# Fitting a helical minibinder to the endoribonuclease YbeY

A protein surface that mixes greasy side chains, exposed loop backbone and charges of both signs poses an awkward chemical problem. A binder has to cover the nonpolar parts while offering partners to the polar groups it takes away from water. The site considered here, on endoribonuclease YbeY from Desulfovibrionaceae, was such a surface. All structures and binding outcomes below are computational predictions, and none came from an assay.

Target sequence: MSPLERFPQEQTDAPSDSGALRLNLSGGGLCWRLPFCRAELHRALSAMLRAAGSGPAELDLVLVRDAGMADYNLRYMGCHGPTNVLSFPIDEQIAGPEDEDVPVQLGSLVFSVDTLHRETLLYGQDPEEHCLRLLAHGLGHLVGYDHGPEMDELCSEMLSAAEAWLTAQ

Starting minibinder, 71 residues: MTSLERYLLKQKMHLFVASVRAEYAEKLKGATKEEFIALLKEKGKGTPFGYFFENPEELDDFWENHIEAQQ

Predicted complex (target, then binder):
């Protein structure tokens, strides 16, 4: 194993098989407020989708502050104030004739960096684990699950996969 | 460094960058991206911020999303 395999310039760490992810990041100027860099986010989300049994996928991740999240929450959920994550699945997800070759458009995750920070401090949580838990929850909604035991099990599997992938570097 | 310590330190990266820009303003006139990054690495040595400048993925992410947007 060469020393270069530990550095991010080795693009082989990104999934290149049926779990491949195209990650579109909006609000990237807020990424430094997360416990992960963009490459780590890509790897974590890819591991989660693989654990969920997803083939190639495309995902929009939209980073916002609390004010932006409150706007989303009011406009689309009719709720006041910010929340940690909102999922916006694409209603017309088309299963390609060969799921392995055509990315599935999952939709968007809107994620408040301020709410993550507040919850991390208020509840004494590990920021990496809390961030991954919120991402897993959001992805569960995008792949078609609602709250309940099946979602809880999927989130646990996605979280474990993401943690294993990140620590295997 | 713990996950929490790294996370909190990352929140302060903009302060570190701003201090380097202010202290070395004359040297940085006309400096290239590579020269600015090299200065950040030099001044980050021996500080906790050095971790971020030794990790290429962190550096690329920070440059694209924070430093470059300020120029």
């Amino acid at each position: 194993m060469s020393p270069l395999e530990r550095f991010p310039q080795e693009q082989t760490d990104a999934p290149s098989d049926s779990g491949a992810l195209r990650l579109n990041l909006s609000g990237g100027g807020l990424c430094w407020r997360l416990p992960f860099c963009r490459a780590e986010l890509h790897r974590a989300l890819s591991a989660m989708l693989r654990a969920a049994g997803s083939g190639p996928a495309e995902l929009d991740l939209v980073l916002v502050r609390d004010a932006g999240m409150a706007d989303y929450n009011l406009r689309y959920m009719g709720c006041h104030g910010p929340t940690n994550v909102l999922s916006f699945p694409i209603d017309e997800q088309i299963a390609g004739p060969e799921d392995e070759d055509v990315p599935v458009q999952l939709g968007s995750l809107v994620f408040s960096v301020d709410t993550l920070h507040r919850e991390t401090l208020l509840y004494g949580q590990d920021p990496e684990e809390h961030c991954l838990r919120l991402l897993a929850h959001g992805l569960g909604h995008l792949v078609g699950y609602d709250h309940g035991p099946e979602m809880d099990e999927l989130c646990s599997e996605m979280l474990s996969a993401a943690e294993a992938w990140l620590t295997a570097q | 460094m713990t996950s929490l310590e790294r996370y909190l330190l990352k929140q302060k990266m903009h302060l570190f960058v701003a201090s380097v820009r202010a202290e070395y303003a004359e040297k940085l006139k006309g400096a290239t991206k590579e020269e600015f990054i090299a200065l950040l690495k030099e001044k980050g040595k021996g500080t906790p911020f050095g971790y971020f400048f030794e990790n290429p993925e962190e550096l690329d992410d920070f440059w694209e999303n924070h430093i470059e947007a300020q120029q």

In the starting model, the binder's first helix lay against the target's Trp32 to Phe36 and Asp126 to Glu128 segments, while its fourth helix faced target Gly28 and the stretch from Cys37 to Arg43. Each step mutated the best design so far, called the reference, and was judged against it.

## Step 1: Gln11His

Given Gln11His, the binder was predicted to bind the target far worse. Gln11, on the first helix, had rested against target Arg33 and hydrogen-bonded to its backbone. The variant could not be placed reliably on the target. A rigid ring may have fitted poorly where a flexible amide had been.

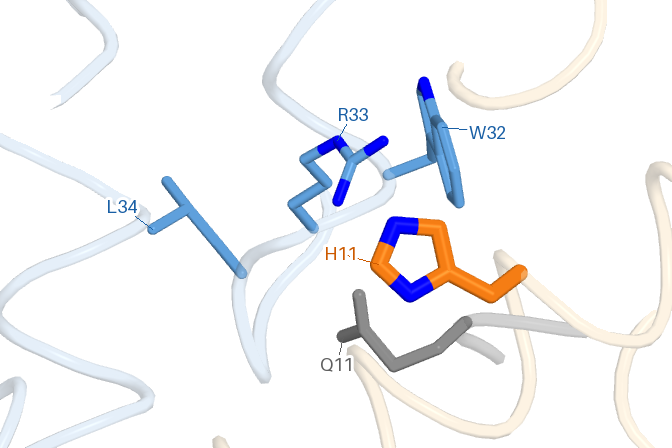
Gln11His laid onto the reference pose, with the old side chain gray, the new one orange and target Trp32, Arg33 and Leu34 blue. Here and below, any dashes link polar atoms that lie close in one sampled model; some don't hold up in repeat predictions, and the text doesn't count them.

## Step 2: Leu4Ile and Gln11Val

With Leu4Ile and Gln11Val on the binder, predicted binding was sharply down. Leu4 had touched target Pro127, and Gln11 target Arg33, but no dependable arrangement emerged for the variant. Both new residues branch close to the backbone, which helices tend to disfavor, although their effects could not be separated.

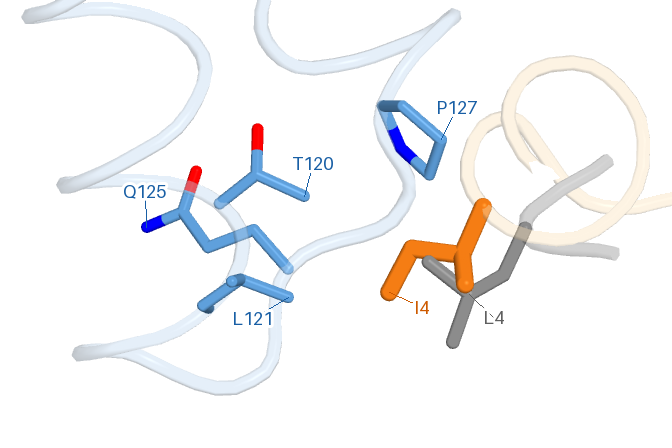
Leu4Ile laid onto the reference pose, near target Thr120, Leu121, Gln125 and Pro127.

## Step 3: Tyr7Trp

Once the binder acquired Tyr7Trp, the complex was predicted to be less stable. The first helix's Tyr7 had nestled among target Leu34, Pro35, His117 and Pro127, hydrogen-bonding to His117. With tryptophan, the binding geometry became uncertain. Its larger ring, lacking a hydroxyl, probably matched this niche less well.

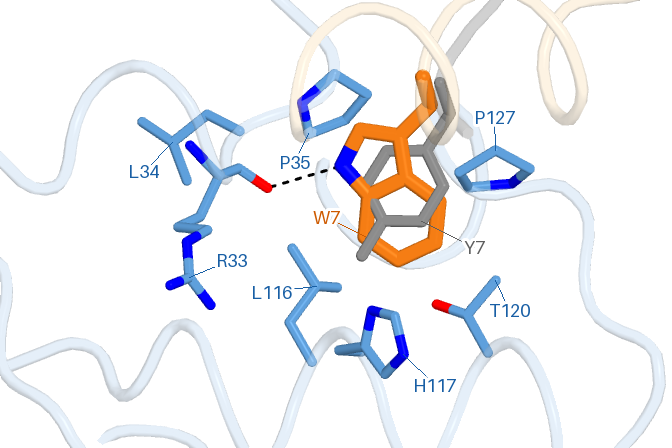
Tyr7Trp among target Leu34, Pro35, His117 and Pro127.

## Step 4: Arg6Ile

The Arg6Ile variant, set against the reference, was a far weaker binder in the prediction. Arg6 had reached from the first helix to form a salt bridge with target Glu128, and the variant had no convincing placement. Short, uncharged isoleucine cannot pair with a carboxylate, which plausibly explained the loss.

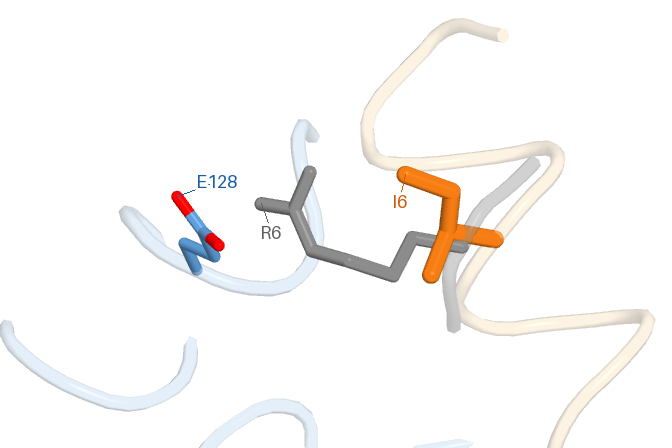
Arg6Ile beside target Glu128.

## Step 5: His14Leu

Our model suggested that His14Leu severely hindered recognition of the target. His14, farther along the first helix, had lain against target Trp32, whereas the leucine variant found no well-defined position. Added greasiness evidently did not suffice, perhaps because a flat ring suited the target's indole better. The starting design remained the reference.

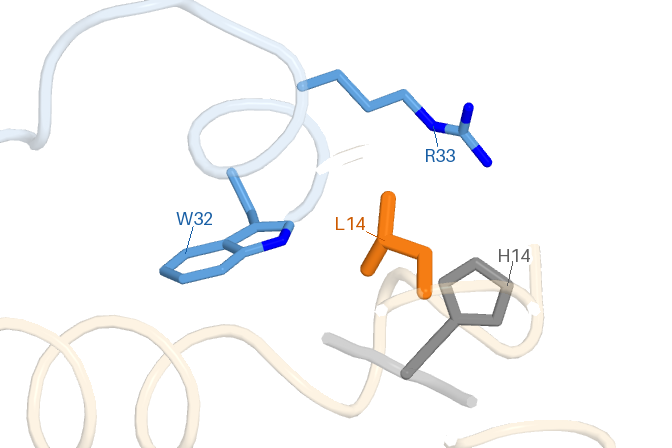
His14Leu beside target Trp32 and Arg33.

## Step 6: His66Trp

When the binder carried His66Trp, its predicted affinity rose, and this variant became the reference. His66, on the fourth helix, had only grazed target Trp32, and the tryptophan made no lasting contact with the target.

Elsewhere, binder Ser3, Gln11 and Asp61 gained packing against target Pro127, Trp32 and Arg38, respectively. Binder Gln11 lost its hydrogen bond to the target's Arg33 backbone, so that bond appeared dispensable, and binder Asn65 left target Gly28. The benefit was presumably indirect, perhaps a change in how the helices sat.

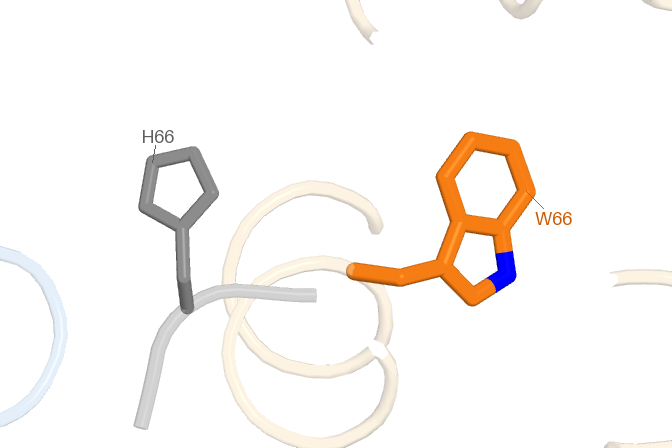
His66Trp, with the old binder laid onto the new pose and no target residue near enough to draw.

## Step 7: Ser3Ala and Lys10Glu

Given Ser3Ala and Lys10Glu, the binder was expected to bind far worse. On the first helix, Ser3 had hydrogen-bonded to target Asp126 and the Glu128 backbone. Lys10 had leaned on target Trp32 and bonded to the backbone of Leu34 and Phe36. The variant yielded no trustworthy complex. Neither alanine nor charged glutamate offers a side-chain hydrogen-bond donor, so either mutation could have been costly.

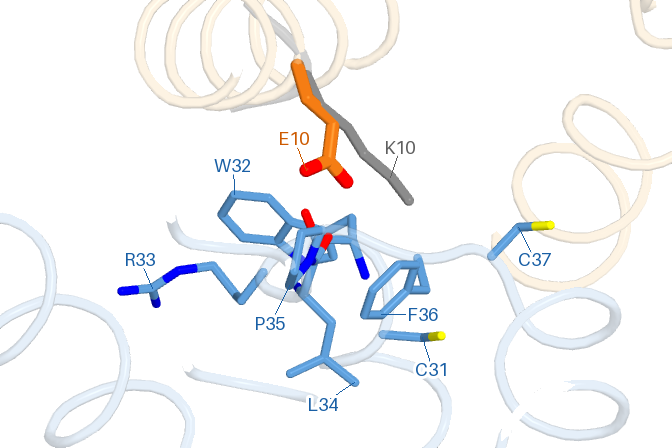
Lys10Glu laid onto the reference pose, beside the target segment from Cys31 to Cys37.

## Step 8: Lys10Leu

With Lys10Leu on the binder, computed binding was down relative to the reference. Leucine touched target Pro35 but gave up lysine's Trp32 contact and backbone hydrogen bonds. Binder Arg6 and Tyr7 gained bonds to the backbone of target Pro35 and Arg33, respectively, without making up the difference. The loop's carbonyl oxygens probably favored lysine's ammonium group over a hydrocarbon tip.

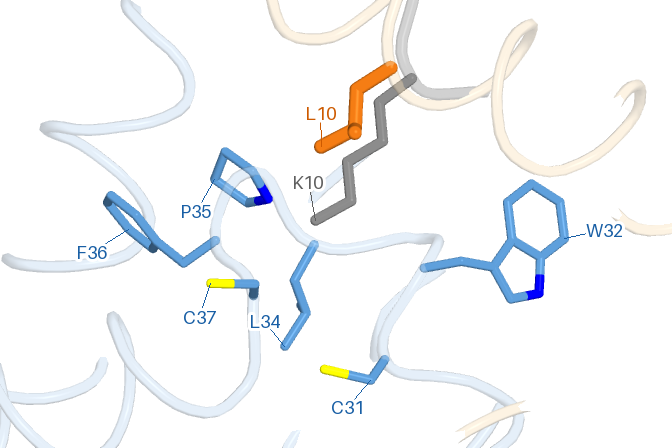
Lys10Leu near target Trp32, Leu34, Pro35 and Phe36.

## Step 9: Leu4Arg

After the binder acquired Leu4Arg, the modelled complex was about as stable as before. Arginine kept leucine's contact with target Pro127 and added hydrogen bonds to the backbone of Thr120 and Gln125. Binder Gln11 regained its bond to target Arg33 but left Trp32, and binder Ser3 lost its packing against target Pro127.

The new hydrogen bonds may only have repaid the cost of shedding water and fixing a long side chain. The mutation was not kept.

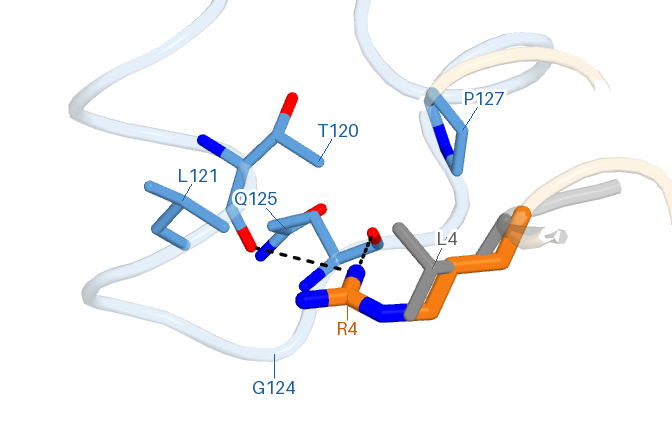
Leu4Arg near target Thr120, Gln125 and Pro127.

## Step 10: Arg6Tyr and Glu58Asp

The variant with Arg6Tyr and Glu58Asp was predicted to be a weaker binder than the reference. Tyrosine exchanged the salt bridge to target Glu128 for a glancing touch on Pro35. On the fourth helix, Glu58 had sat near the like charge of target Glu40, while the shorter aspartate merely brushed Cys37. Losing the salt bridge was a plausible cause, consistent with step 4, but this pair did not isolate it.

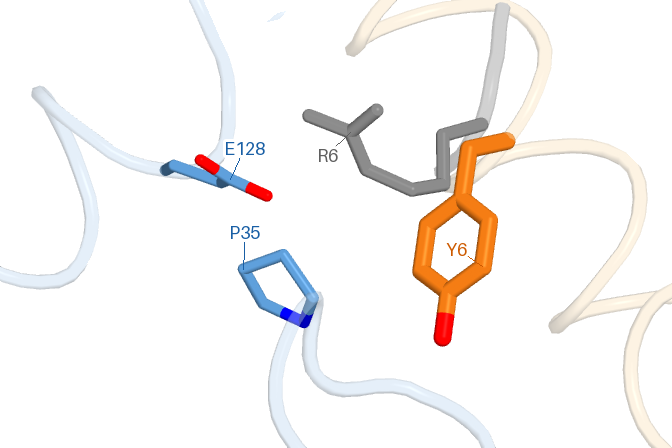
Arg6Tyr with target Pro35 and Glu128.

## Step 11: Glu68Asp

Our model suggested that Glu68Asp left recognition of the target essentially unchanged. Glu68, on the fourth helix, had formed a salt bridge with target Arg38 and a hydrogen bond to the Gly29 backbone. Aspartate retained only the bridge, suggesting that charge mattered more than reach here. The reference kept its glutamate.

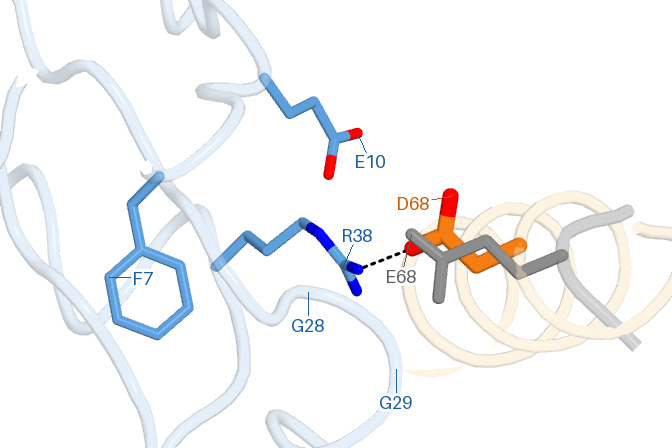
Glu68Asp near target Glu10, Gly29 and Arg38.

## Step 12: Tyr7Val

When the binder carried Tyr7Val, its computed affinity fell. Valine still touched target Pro35 and Pro127, but no longer reached Leu34 or His117. A new hydrogen bond from binder Arg6 to the target's Pro35 backbone did not compensate. With both larger and smaller replacements faring worse, the niche seemed to favor tyrosine's particular shape and polar tip.

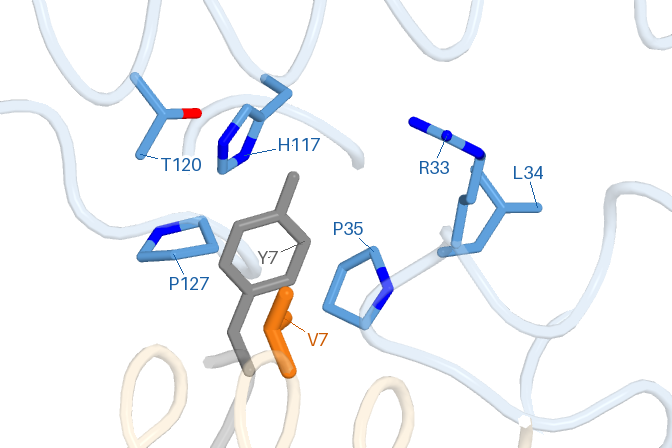
Tyr7Val among target Leu34, Pro35, His117 and Pro127.

## Step 13: Asp61Trp

Given Asp61Trp, the binder was predicted to bind far more poorly. The fourth helix's Asp61 had fitted against target Cys37 and Arg38, engaging the arginine through a salt bridge and a hydrogen bond to its backbone. No reliable binding mode emerged with tryptophan, which removed the charge and probably crowded a snug polar site.

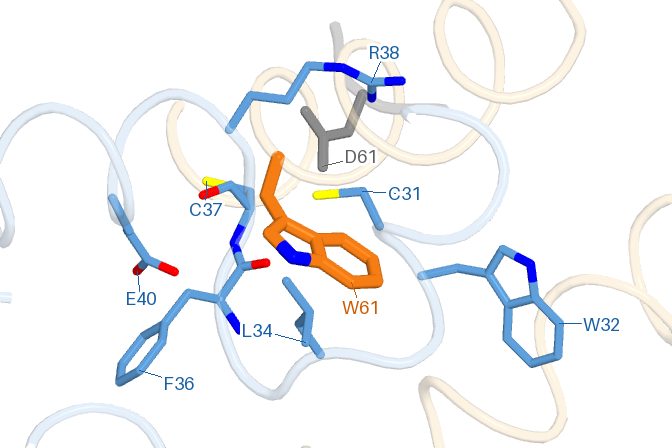
Asp61Trp laid onto the reference pose, near target Phe36, Cys37 and Arg38.

## Step 14: Asn65Asp

With Asn65Asp on the binder, predicted binding was up, and the mutation joined His66Trp in the reference. Asn65, a helical turn beyond Asp61, had hydrogen-bonded to target Arg38. Aspartate turned that contact into a salt bridge, probably helping by adding a complementary charge with almost no change of shape. On the first helix, Tyr7 and Lys10 also gained hydrogen bonds to the backbone of target Arg33 and Cys31, respectively.

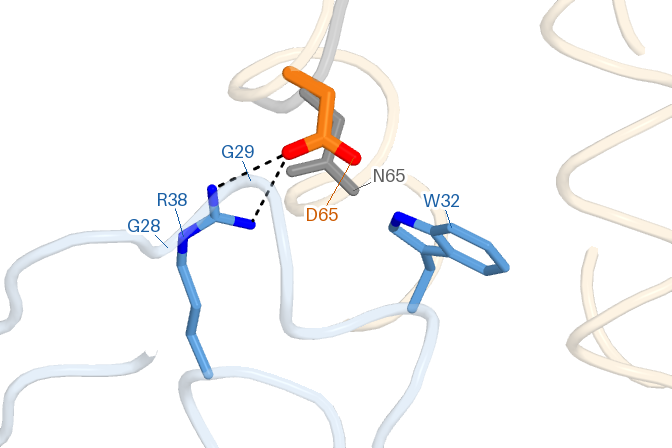
Asn65Asp near target Gly28, Gly29, Trp32 and Arg38.

## Step 15: Gln11Ala and His14Tyr

Once the binder acquired Gln11Ala and His14Tyr, the complex was computed to be less stable. Both positions still touched target Trp32, but binder Tyr7 and Lys10 lost their recently gained bonds to target Arg33 and Cys31. Shrinking one side chain while enlarging its neighbor may have shifted the helix, though neither mutation could be blamed alone.

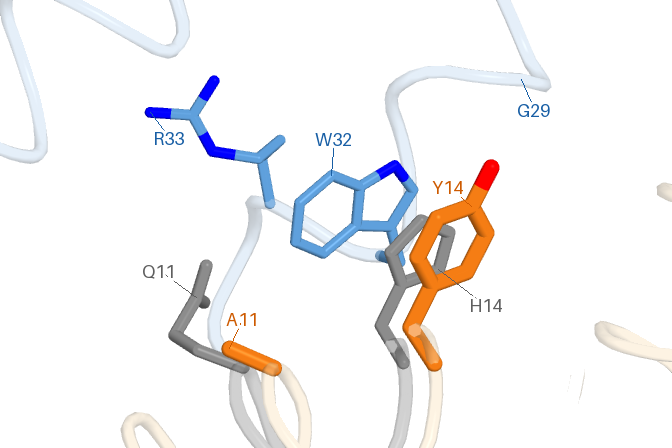
Gln11Ala and His14Tyr near target Gly29, Trp32 and Arg33.

## Step 16: Ser3Arg and Lys10Ile

Set against the reference, the variant with Ser3Arg and Lys10Ile was a far weaker predicted binder. Small Ser3 had tucked against target Asp126, Pro127 and Glu128, while Lys10 had bonded to the backbone of target Cys31, Leu34 and Phe36. The variant's position on the target was unresolved. Arginine may have been too bulky despite the nearby acids, and isoleucine could not replace lysine's hydrogen bonds. Either or both could have been responsible.

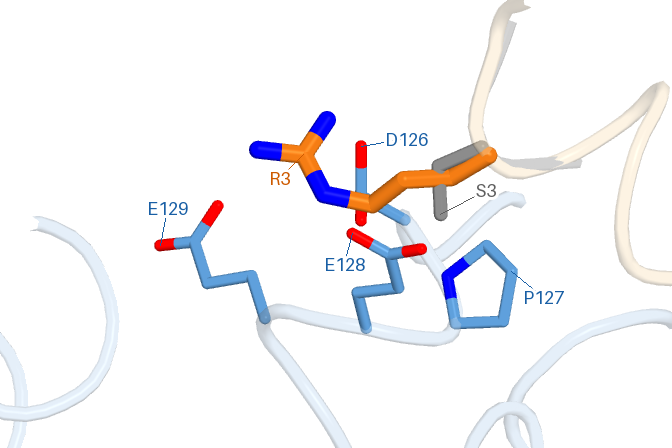
Ser3Arg laid onto the reference pose, beside target Asp126, Pro127, Glu128 and Glu129.

## Step 17: Phe16Trp and Glu58Lys

Our model suggested that Phe16Trp with Glu58Lys enhanced recognition of the target, and both were kept. Position 16, on the first helix, made no persistent target contact before or after. At position 58, lysine replaced a like-charge encounter with target Glu40 by a salt bridge. Binder Glu68 also recovered a hydrogen bond to the target's Gly29 backbone, lost in step 14. Turning repulsion into attraction was the most visible explanation, but a contribution from Trp16 could not be excluded.

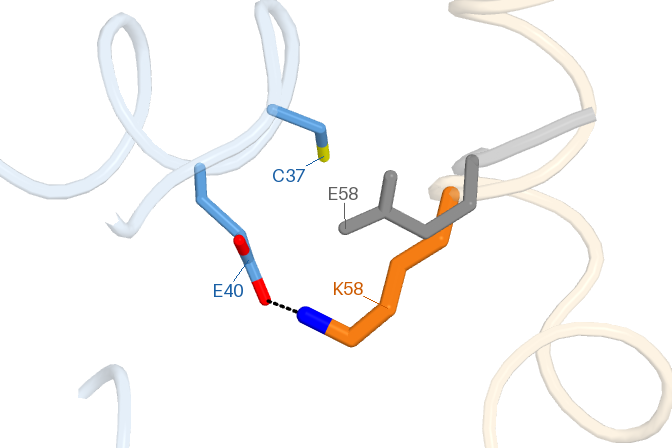
Glu58Lys beside target Cys37 and Glu40.

## The resulting design

The best design came from step 17 and carried Phe16Trp, Glu58Lys, Asn65Asp and His66Trp. It was predicted to bind far better than the starting minibinder, and its interface was modelled with confidence.

Final sequence: MTSLERYLLKQKMHLWVASVRAEYAEKLKGATKEEFIALLKEKGKGTPFGYFFENPEKLDDFWEDWIEAQQ

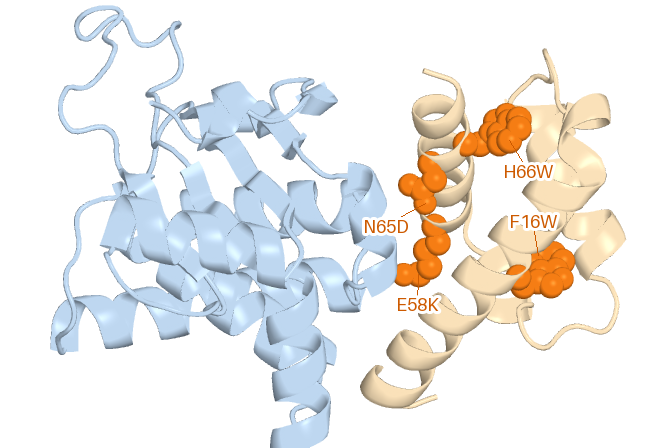
The whole final complex, with the target pale blue, the binder pale orange and the side chains that differ from the start as orange spheres.

## What this target wants from a binder

On the first helix, the predictions favored the original contact residues. Tyr7 supplied an aromatic ring with a polar tip for target His117, Lys10 a long hydrogen-bond donor for the target's backbone, and Arg6 a positive charge for target Glu128. Binder Gln11 and His14 lay against target Trp32, and small, polar Ser3, changed only in pairs, suited target Asp126. Position 4 accepted either leucine or arginine against target Pro127.

On the fourth helix, the predictions favored matching charges: acids at 61, 65 and 68 around target Arg38, with either acid serving at 68, and lysine at 58 opposite target Glu40. Binder Glu57 paired with target Arg43 but was never varied. Tryptophan at 66 helped without a steady target contact, while Trp16 and Lys58 were only assessed together.

The changes to avoid, according to the predictions, were resizing Tyr7, exchanging Gln11 for histidine, and placing hydrophobic side chains at binder positions 6, 10, 14 or 61.